Substitutions in a minibinder against a Flavobacteriales lipocalin-like domain-containing protein

Target sequence: MKKLALLFAGLSLFVATGCNDDDNDTQEFPIVGLWQPIKEVVTTVPVSGSGVSDEITYNDCQKQSRWRFDEGSSGKRNNVEESPNPGQCDTVFERPFTYTYNKSDKRVEIKYQGIATPDKGKVTTLNDTTLNLTIEDTTDPNEYHSVTYTLKRIPQ

Starting minibinder, 88 residues: QFSKKQLVYNIERFIYRQRRAGLISITKDGEVIVDVKASGVSKETARTINEKFTYALSELEDPNLTHEKALEPYDIFYEGFKIILNAN

Backbone model:
């Protein structure tokens, strides 16, 4: 695992300096689509300490996973993993979901069929090729935990 | 092939997702408990999974864990989560 705490602090500084992007086309891109996950970043921030981030680049099996967001606030997610036996990819999670996405504050909720607790988070990037989706967990009062998925749009 | 780091990371991901979903819990003593109501597995199946997951979790805490020794815990969690996720 890589520790990314200093890199993200540096990226935050880069973002905080407000890249004065002269090309301010605020075109909105839909979350609706079929998306391929390519990596994730797991962030843990204890109440009294520095945050730690770990970046995991997905392998070929994991890149076969799919997030589908449909019109009408429904979708489906499947996760593919390499089996314990070499060379075999297998679907280990597959569930339809409903979702909400508020463009104004970028908040998202995802409710998987058969799972009581919804995933809650926010969209941090959404353009014609890339969706960064952060799912947050604040259920432990002593520790903030999140996973940021980087997803690439699959042209349909 | 998975490296040792990827095997351990994938196991931690599996565990985290199922705990967040309320499908399993872990006690202070390191026992893994499948929530029968939430998962829909039978009490007998849950008992078997509890024992296997608890054993596998304890093996992951070995500071001398090698790639070869991580394969069994990975297989245990991989198969157990497939059972849990396919109940119902």
């Amino acid at each position: 695992m890589k520790k990314l705490a200093l890199l993200f602090a540096g990226l935050s500084l880069f973002v905080a300096t407000g890249c004065n992007d002269d090309d301010n086309d605020t075109q909105e891109f839909p979350i609706v689509g079929l998306w391929q996950p390519i990596k994730e970043v797991v962030t843990t921030v204890p109440v009294s300490g520095s945050g730690v981030s770990d970046e995991i680049t997905y392998n070929d099996c994991q890149k076969q996973s799919r997030w589908r967001f449909d019109e009408g606030s429904s979708g489906k997610r499947n996760n593919v993993e390499e089996s314990p036996n070499p060379g075999q990819c297998d679907t280990v999670f597959e569930r339809p979901f409903t979702y909400t996405y508020n463009k104004s504050d970028k908040r998202v909720e995802i409710k998987y069929q058969g799972i009581a607790t919804p995933d809650k988070g926010k969209v941090t990037t959404l353009n014609d090729t890339t969706l960064n989706l952060t799912i947050e967990d604040t259920t432990d009062p002593n520790e903030y935990h999140s996973v940021t998925y980087t997803l690439k749009r699959i042209p349909q | 092939q998975f490296s040792k780091k990827q095997l351990v990371y994938n196991i931690e991901r599996f565990i985290y997702r199922q705990r967040r979903a309320g499908l399993i819990s872990i006690t202070k003593d390191g026992e893994v408990i499948v929530d029968v109501k939430a998962s829909g597995v039978s009490k007998e199946t849950a008992r078997t999974i509890n024992e296997k997951f608890t054993y596998a979790l304890s093996e992951l805490e070995d500071p001398n864990l090698t790639h070869e020794k991580a394969l069994e815990p990975y297989d245990i969690f991989y198969e157990g989560f497939k059972i849990i996720l396919n109940a119902n």

The site lay mostly on the target's strands and adjoining loops, where acidic residues (Glu40, Glu81, Asp90, Asp119, Asp137) were interspersed with nonpolar ones (Val42, Ile56, Pro84, Val92, Phe93). The starting binder met it with helix 1, helix 3 and its N-terminal loop. All structures and effects described here were computed, and none came from a binding measurement. Each mutant was made from and compared with the running best, initially the starting design.

Q1R, in the N-terminal loop, left the prediction essentially unchanged. Gln1 had rested against target Pro86, which arginine only grazed, and binder Asn10 lost its hydrogen bond to target Gln62. The substitution was not kept.

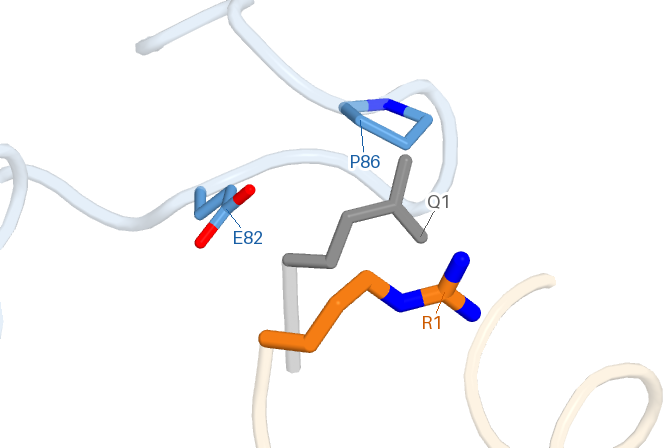
Q1R beside target Glu82 and Pro86, with the old side chain in gray, the new one in orange and target residues in blue. These views use one predicted model apiece and draw its polar contacts as dashes; some don't hold up in repeat predictions, and the text doesn't count them.

Y9H, in helix 1, came out level in the prediction and was set aside. Tyr9 had hydrogen-bonded to target Glu40 and lain against Glu40, Val42 and Ile56. The smaller histidine retained only the Ile56 contact, suggesting that the rest brought little net benefit.

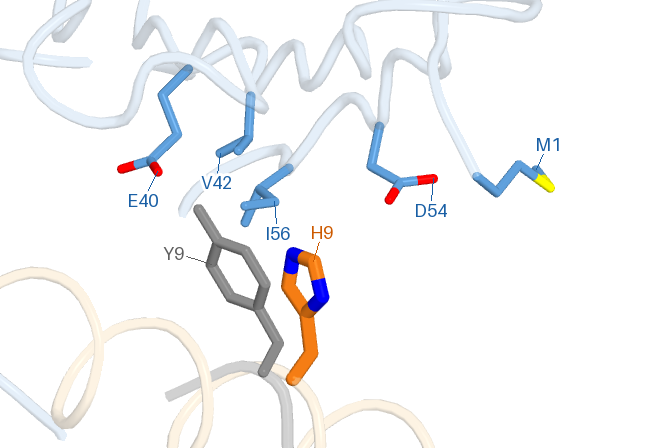
Y9H with target Glu40, Val42, Asp54 and Ile56.

L85I, in helix 3, gave a predicted loss and was dropped. Leu85 had packed against target Phe93, whereas the mutant could not be placed reliably on the target. Isoleucine branches closer to the backbone, which may have suited both the helix and the reach to Phe93 less well.

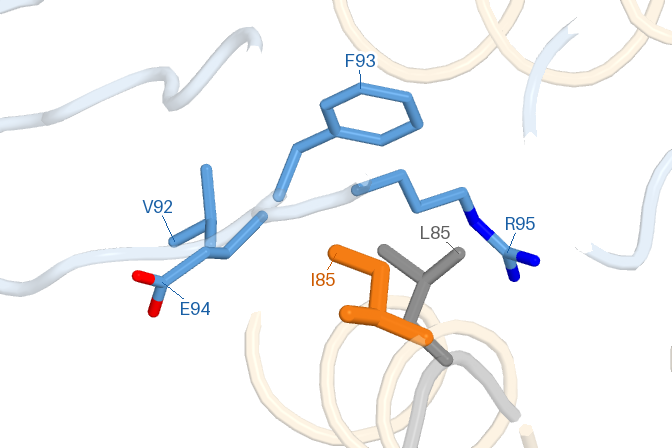
L85I with target Val92, Phe93, Glu94 and Arg95.

The helix 1 mutant E12M/Y16Q was expected to be a weaker binder and was not retained. Glu12 had made no stable target contact, while Tyr16 had hydrogen-bonded to target Asp137 and His145 and packed against the latter. No dependable model of the new complex emerged, so neither substitution could be singled out.

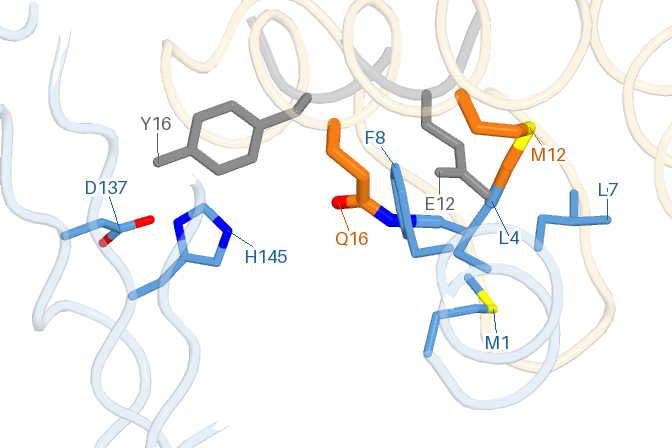
E12M/Y16Q with target residues including Asp137 and His145.

Y74M/D75V, in helix 3, was computed to be unfavorable and was discarded. Both original residues had leaned on target Pro84, and Tyr74 had hydrogen-bonded to the backbone of target Glu82. Methionine has no hydroxyl for such a bond, a possible cause, although the mutant's placement was uncertain and valine may also have contributed.

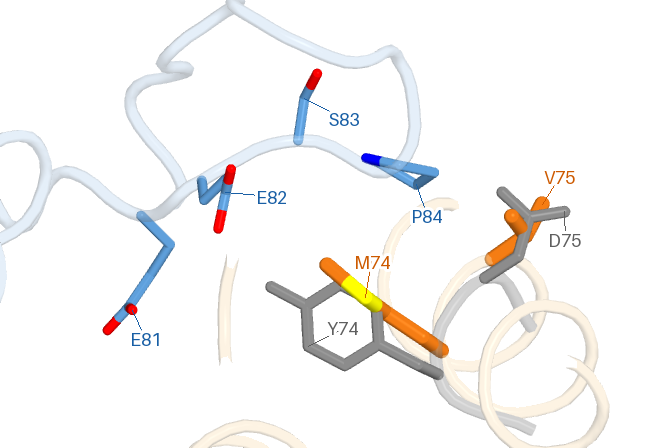
Y74M/D75V with target Glu81, Glu82, Ser83 and Pro84.

Y9Q/Y16R, in helix 1, produced a large predicted gain and became the running best. Gln9 stayed against target Ile56 and hydrogen-bonded to Asp54 in place of Glu40. Arg16 lay against target Val42, giving up the tyrosine's bonds to Asp137 and His145. Binder Arg13 and Arg20 gained packing against target Ile56 and Ile135, respectively, while binder Ala21 eased away from target Ile115. Replacing two rigid rings with flexible side chains, one positively charged, may have let the helix settle better on this acidic surface. The share due to each substitution was not resolved.

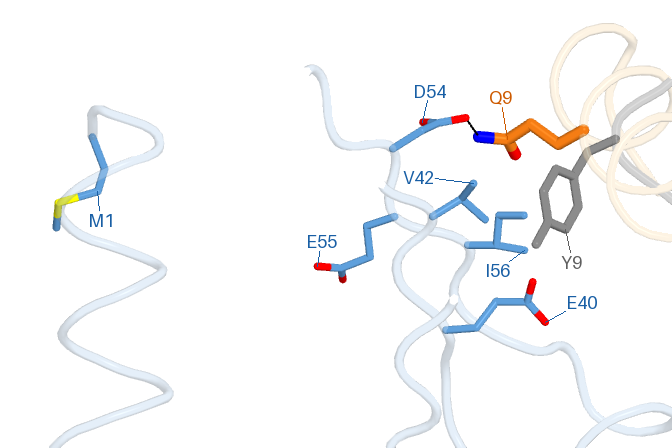
Y9Q with target Glu40, Val42, Asp54 and Ile56.

N88D, at the C-terminus, made no appreciable difference to the prediction and was not adopted. Asn88 had hydrogen-bonded to the backbone of target Gly114, and aspartate found no lasting partner, so that bond appeared dispensable.

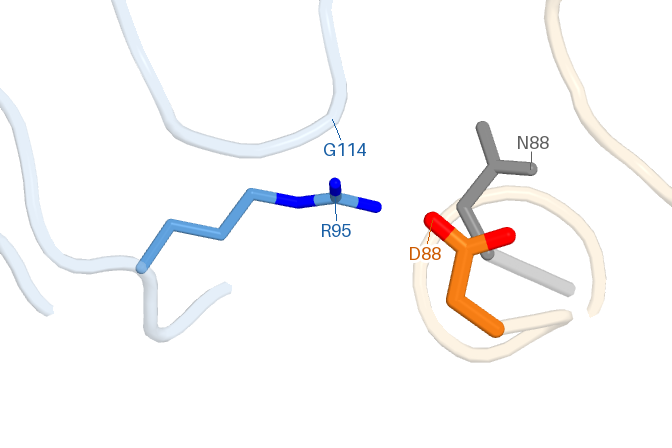
N88D with target Arg95 and Gly114.

Q1I/R16N, spanning the N-terminal loop and helix 1, came out far behind in the prediction and was rejected. Ile1 only brushed target Glu82 and Pro86, where Gln1 had packed against the proline, and Asn16 lost the contact with target Val42. Binder Gln9 lost its bond to target Asp54. Binder Arg20 also left target Asp119 and Ile135 for salt bridges with Asp137 and Glu143 and contact with His145. The new ion pairs apparently did not make up for what was lost.

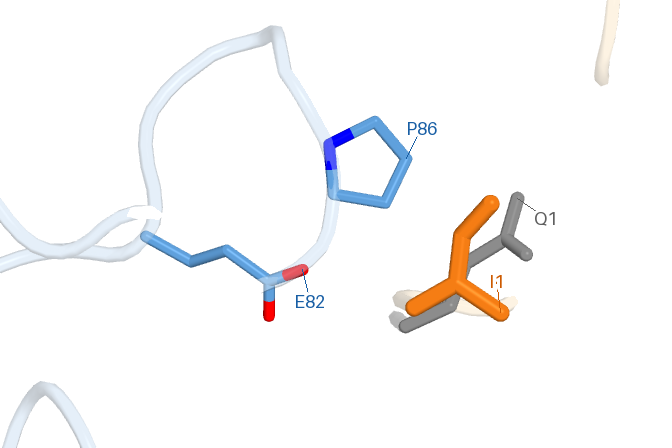
Q1I with target Glu82 and Pro86.

Q1G/F2L, in the N-terminal loop, was computed to be favorable and was carried forward. Gly1 made a backbone hydrogen bond to target Glu82, replacing the glutamine's contact with Pro86. Leu2 remained against target Glu82 but lacked the phenylalanine's contact with Asn59. Binder Arg13 gained packing against target Glu40, and binder Lys82 lost its salt bridge to target Asp90. A smaller, more flexible terminus may have let the backbone approach the target, though neither substitution was tested alone.

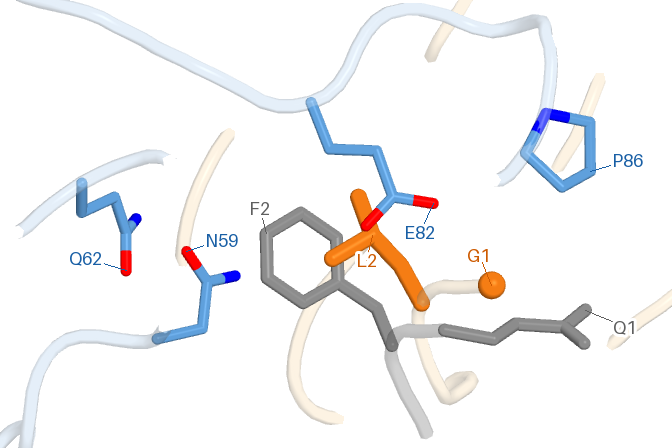
Q1G/F2L with target Asn59, Gln62, Glu82 and Pro86.

R16A, in helix 1, was neutral in the prediction, and arginine was retained. In the running best, Arg16 only skimmed target Val42 and His145, and alanine kept a faint contact with His145. Neither a long side chain nor a positive charge seemed necessary here, so removal of arginine alone was unlikely to explain the Q1I/R16N result.

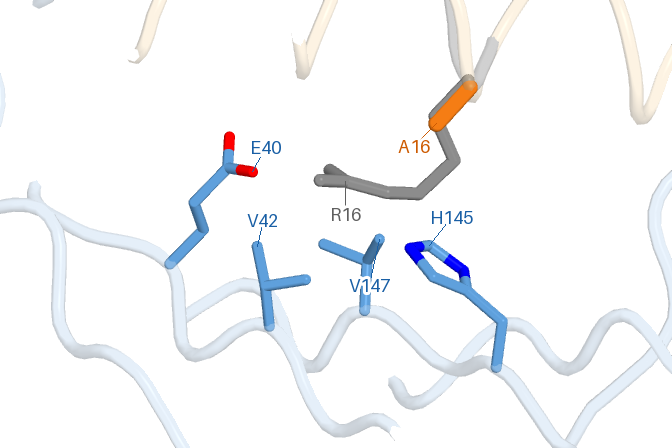
R16A with target Glu40, Val42, His145 and Val147.

For R16E/A21K, both in helix 1, the predicted loss was large, and the running best stood. Glu16 made only marginal contact with target His145. Lys21 formed a salt bridge with target Asp119, where alanine had lightly touched Ile115 and Thr117. Binder Arg20 again abandoned target Asp119 and Ile135 for Asp137, Glu143 and His145. Lysine may have competed with Arg20 for its partner, and glutamate may have been poorly suited to the acidic surroundings, but the two effects could not be separated.

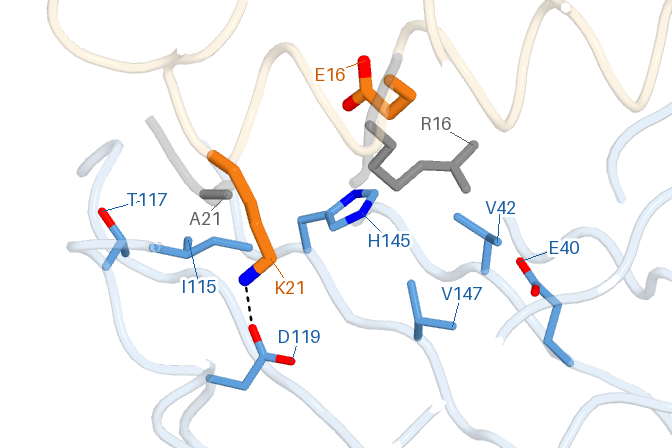
R16E/A21K with target Val42, Ile115, Thr117, Asp119 and His145.

The helix 1 mutant N10F/E12I was expected to bind about as well as the running best and was not kept. Phe10 traded the asparagine's hydrogen bond to target Gln62 for packing against Glu81, while position 12 still had no stable contact. Binder Phe14 reached target Val92, and binder Arg17 bonded to target Asn79. These changes may have offset one another.

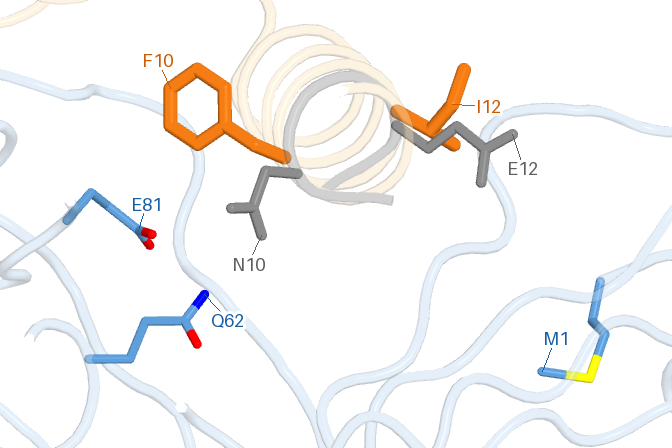
N10F/E12I with target Gln62 and Glu81.

S58K, in helix 2, had no evident computed effect and was passed over. Neither serine nor lysine engaged the target, consistent with a position outside the interface.

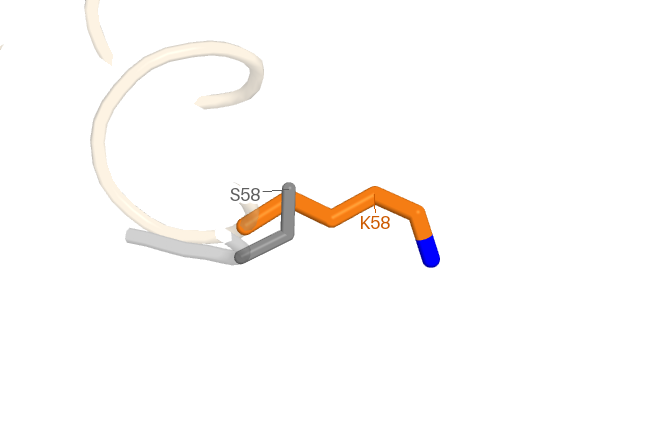
S58K, with no target residue near enough to be drawn.

With R17A, in helix 1, the prediction stayed about the same, as did the choice of running best. Alanine removed a positive charge close to target Arg77 but made no contact of its own, and binder Phe81 gained packing against target Val92. Relieving the apparent repulsion thus brought no net benefit.

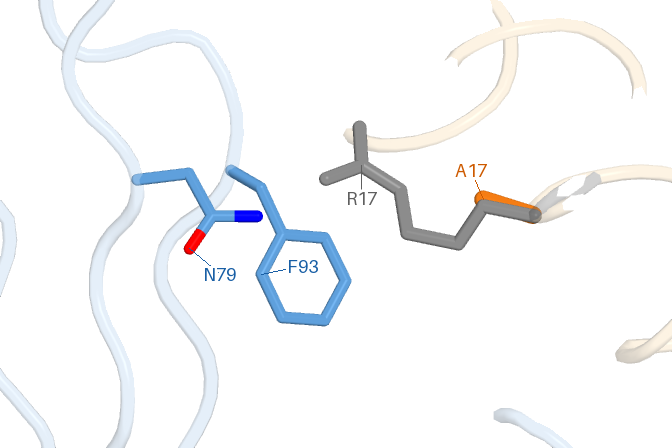
R17A with target Asn79 and Phe93.

R20I/Y78V, in helices 1 and 3, was computed to be strongly unfavorable and was dropped. Ile20 kept contact with target Asp137 but lost the arginine's salt bridge to Asp119 and its packing against Ile135. Tyr78 had covered target Ser83, Pro84 and Val92 and hydrogen-bonded to Asp90, whereas valine scarcely reached Asp90 and Val92. Binder Glu79 also came near the like charge of target Asp90. Both substitutions removed reach and a polar group, and either could have driven the loss.

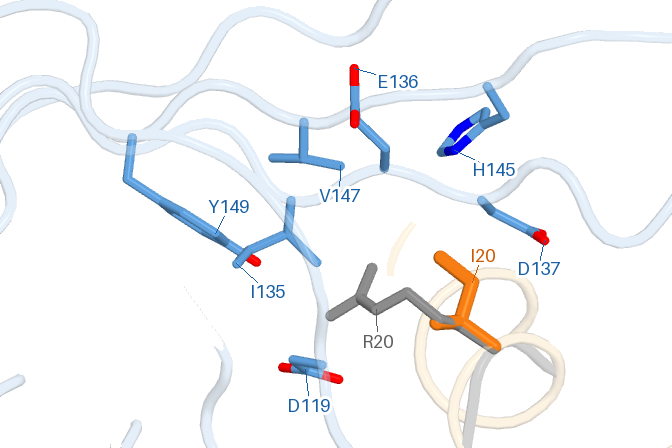
R20I with target Asp119, Ile135, Glu136 and Asp137.

L85M, in helix 3, came out ahead in the prediction and became the running best. Like leucine, methionine packed against target Phe93 and made a backbone hydrogen bond to Arg95. The new contacts arose elsewhere: binder Phe81 met target Val92, binder Asn86 bonded to that valine's backbone, and binder Arg17 bonded to target Asn79. Together with L85I, this suggested that a flexible, unbranched side chain let the helix seat more closely.

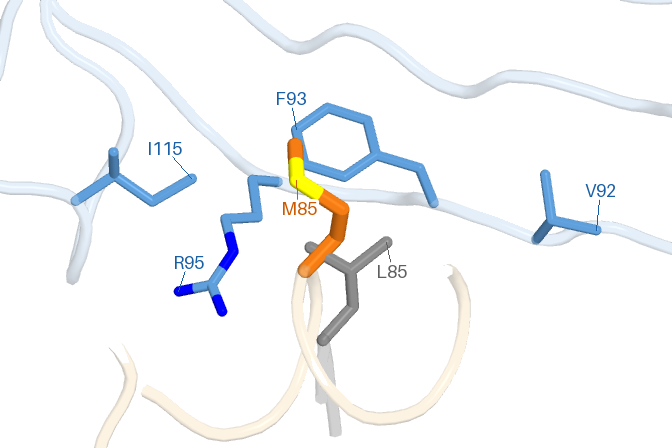
L85M with target Val92, Phe93, Arg95 and Ile115.

N86K, also in helix 3, led to a predicted loss and was not retained. Lysine exchanged the asparagine's bond to the target Val92 backbone for one to the Thr91 backbone, while lying against Val92. Binder Lys82 regained its salt bridge with target Asp90, but binder Arg17 lost its bond to target Asn79. The contacts alone did not clearly explain the result.

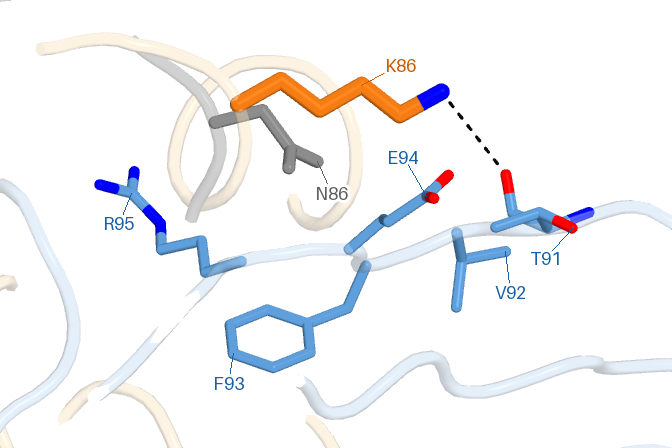
N86K with target Thr91, Val92 and Phe93.

D75E/N88Q, in helix 3 and at the C-terminus, was on a par with the running best in the prediction and was not adopted. Each side chain grew by one methylene without changing partners: position 75 stayed against target Pro84, and position 88 remained in slight contact with target Arg95 and Gly114.

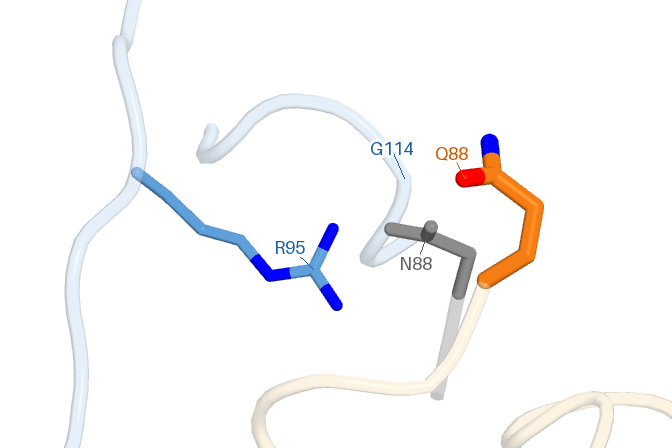
N88Q with target Arg95 and Gly114.

The best design overall carried Q1G/F2L/Y9Q/Y16R/L85M. Its interface was modelled with confidence, and it was expected to be a much stronger binder than the starting design.

Final sequence: GLSKKQLVQNIERFIRRQRRAGLISITKDGEVIVDVKASGVSKETARTINEKFTYALSELEDPNLTHEKALEPYDIFYEGFKIIMNAN

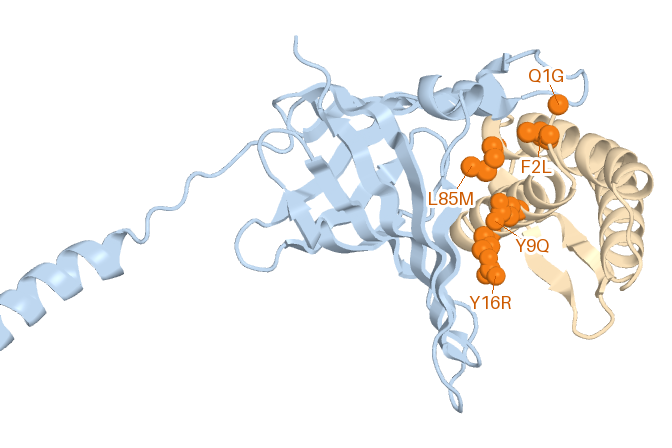
The whole final complex, with the target in pale blue, the binder in pale orange and side chains that differ from the start as orange spheres.

Taken together, the predictions favored a helix 1 that presented arginines to the target's acidic residues. Binder Arg13, which was never varied, paired with target Glu40 and Glu81, and binder Arg20 paired with target Asp119 while lying against Ile135 and Asp137. Every large predicted loss removed the contacts of position 20 with Asp119 and Ile135, although each involved two substitutions. Glutamine at binder position 9 with arginine at 16 was preferred to two tyrosines, and alanine served about equally at 16. At the N-terminus, the favored pair was Gly1 and Leu2, both engaging target Glu82.

On helix 3, the predictions favored keeping Tyr74 and Tyr78, which combined packing around target Pro84 with hydrogen bonds, though each was replaced only in a double mutant. Single substitutions supported methionine over leucine, and leucine over isoleucine, at binder position 85 against target Phe93, and asparagine over lysine at 86 beside the target Val92 backbone. The combinations to avoid were above all Q1I/R16N, R16E/A21K and R20I/Y78V, and to a lesser degree E12M/Y16Q and Y74M/D75V. New salt bridges gave no assurance of a predicted gain when they came at the expense of existing contacts.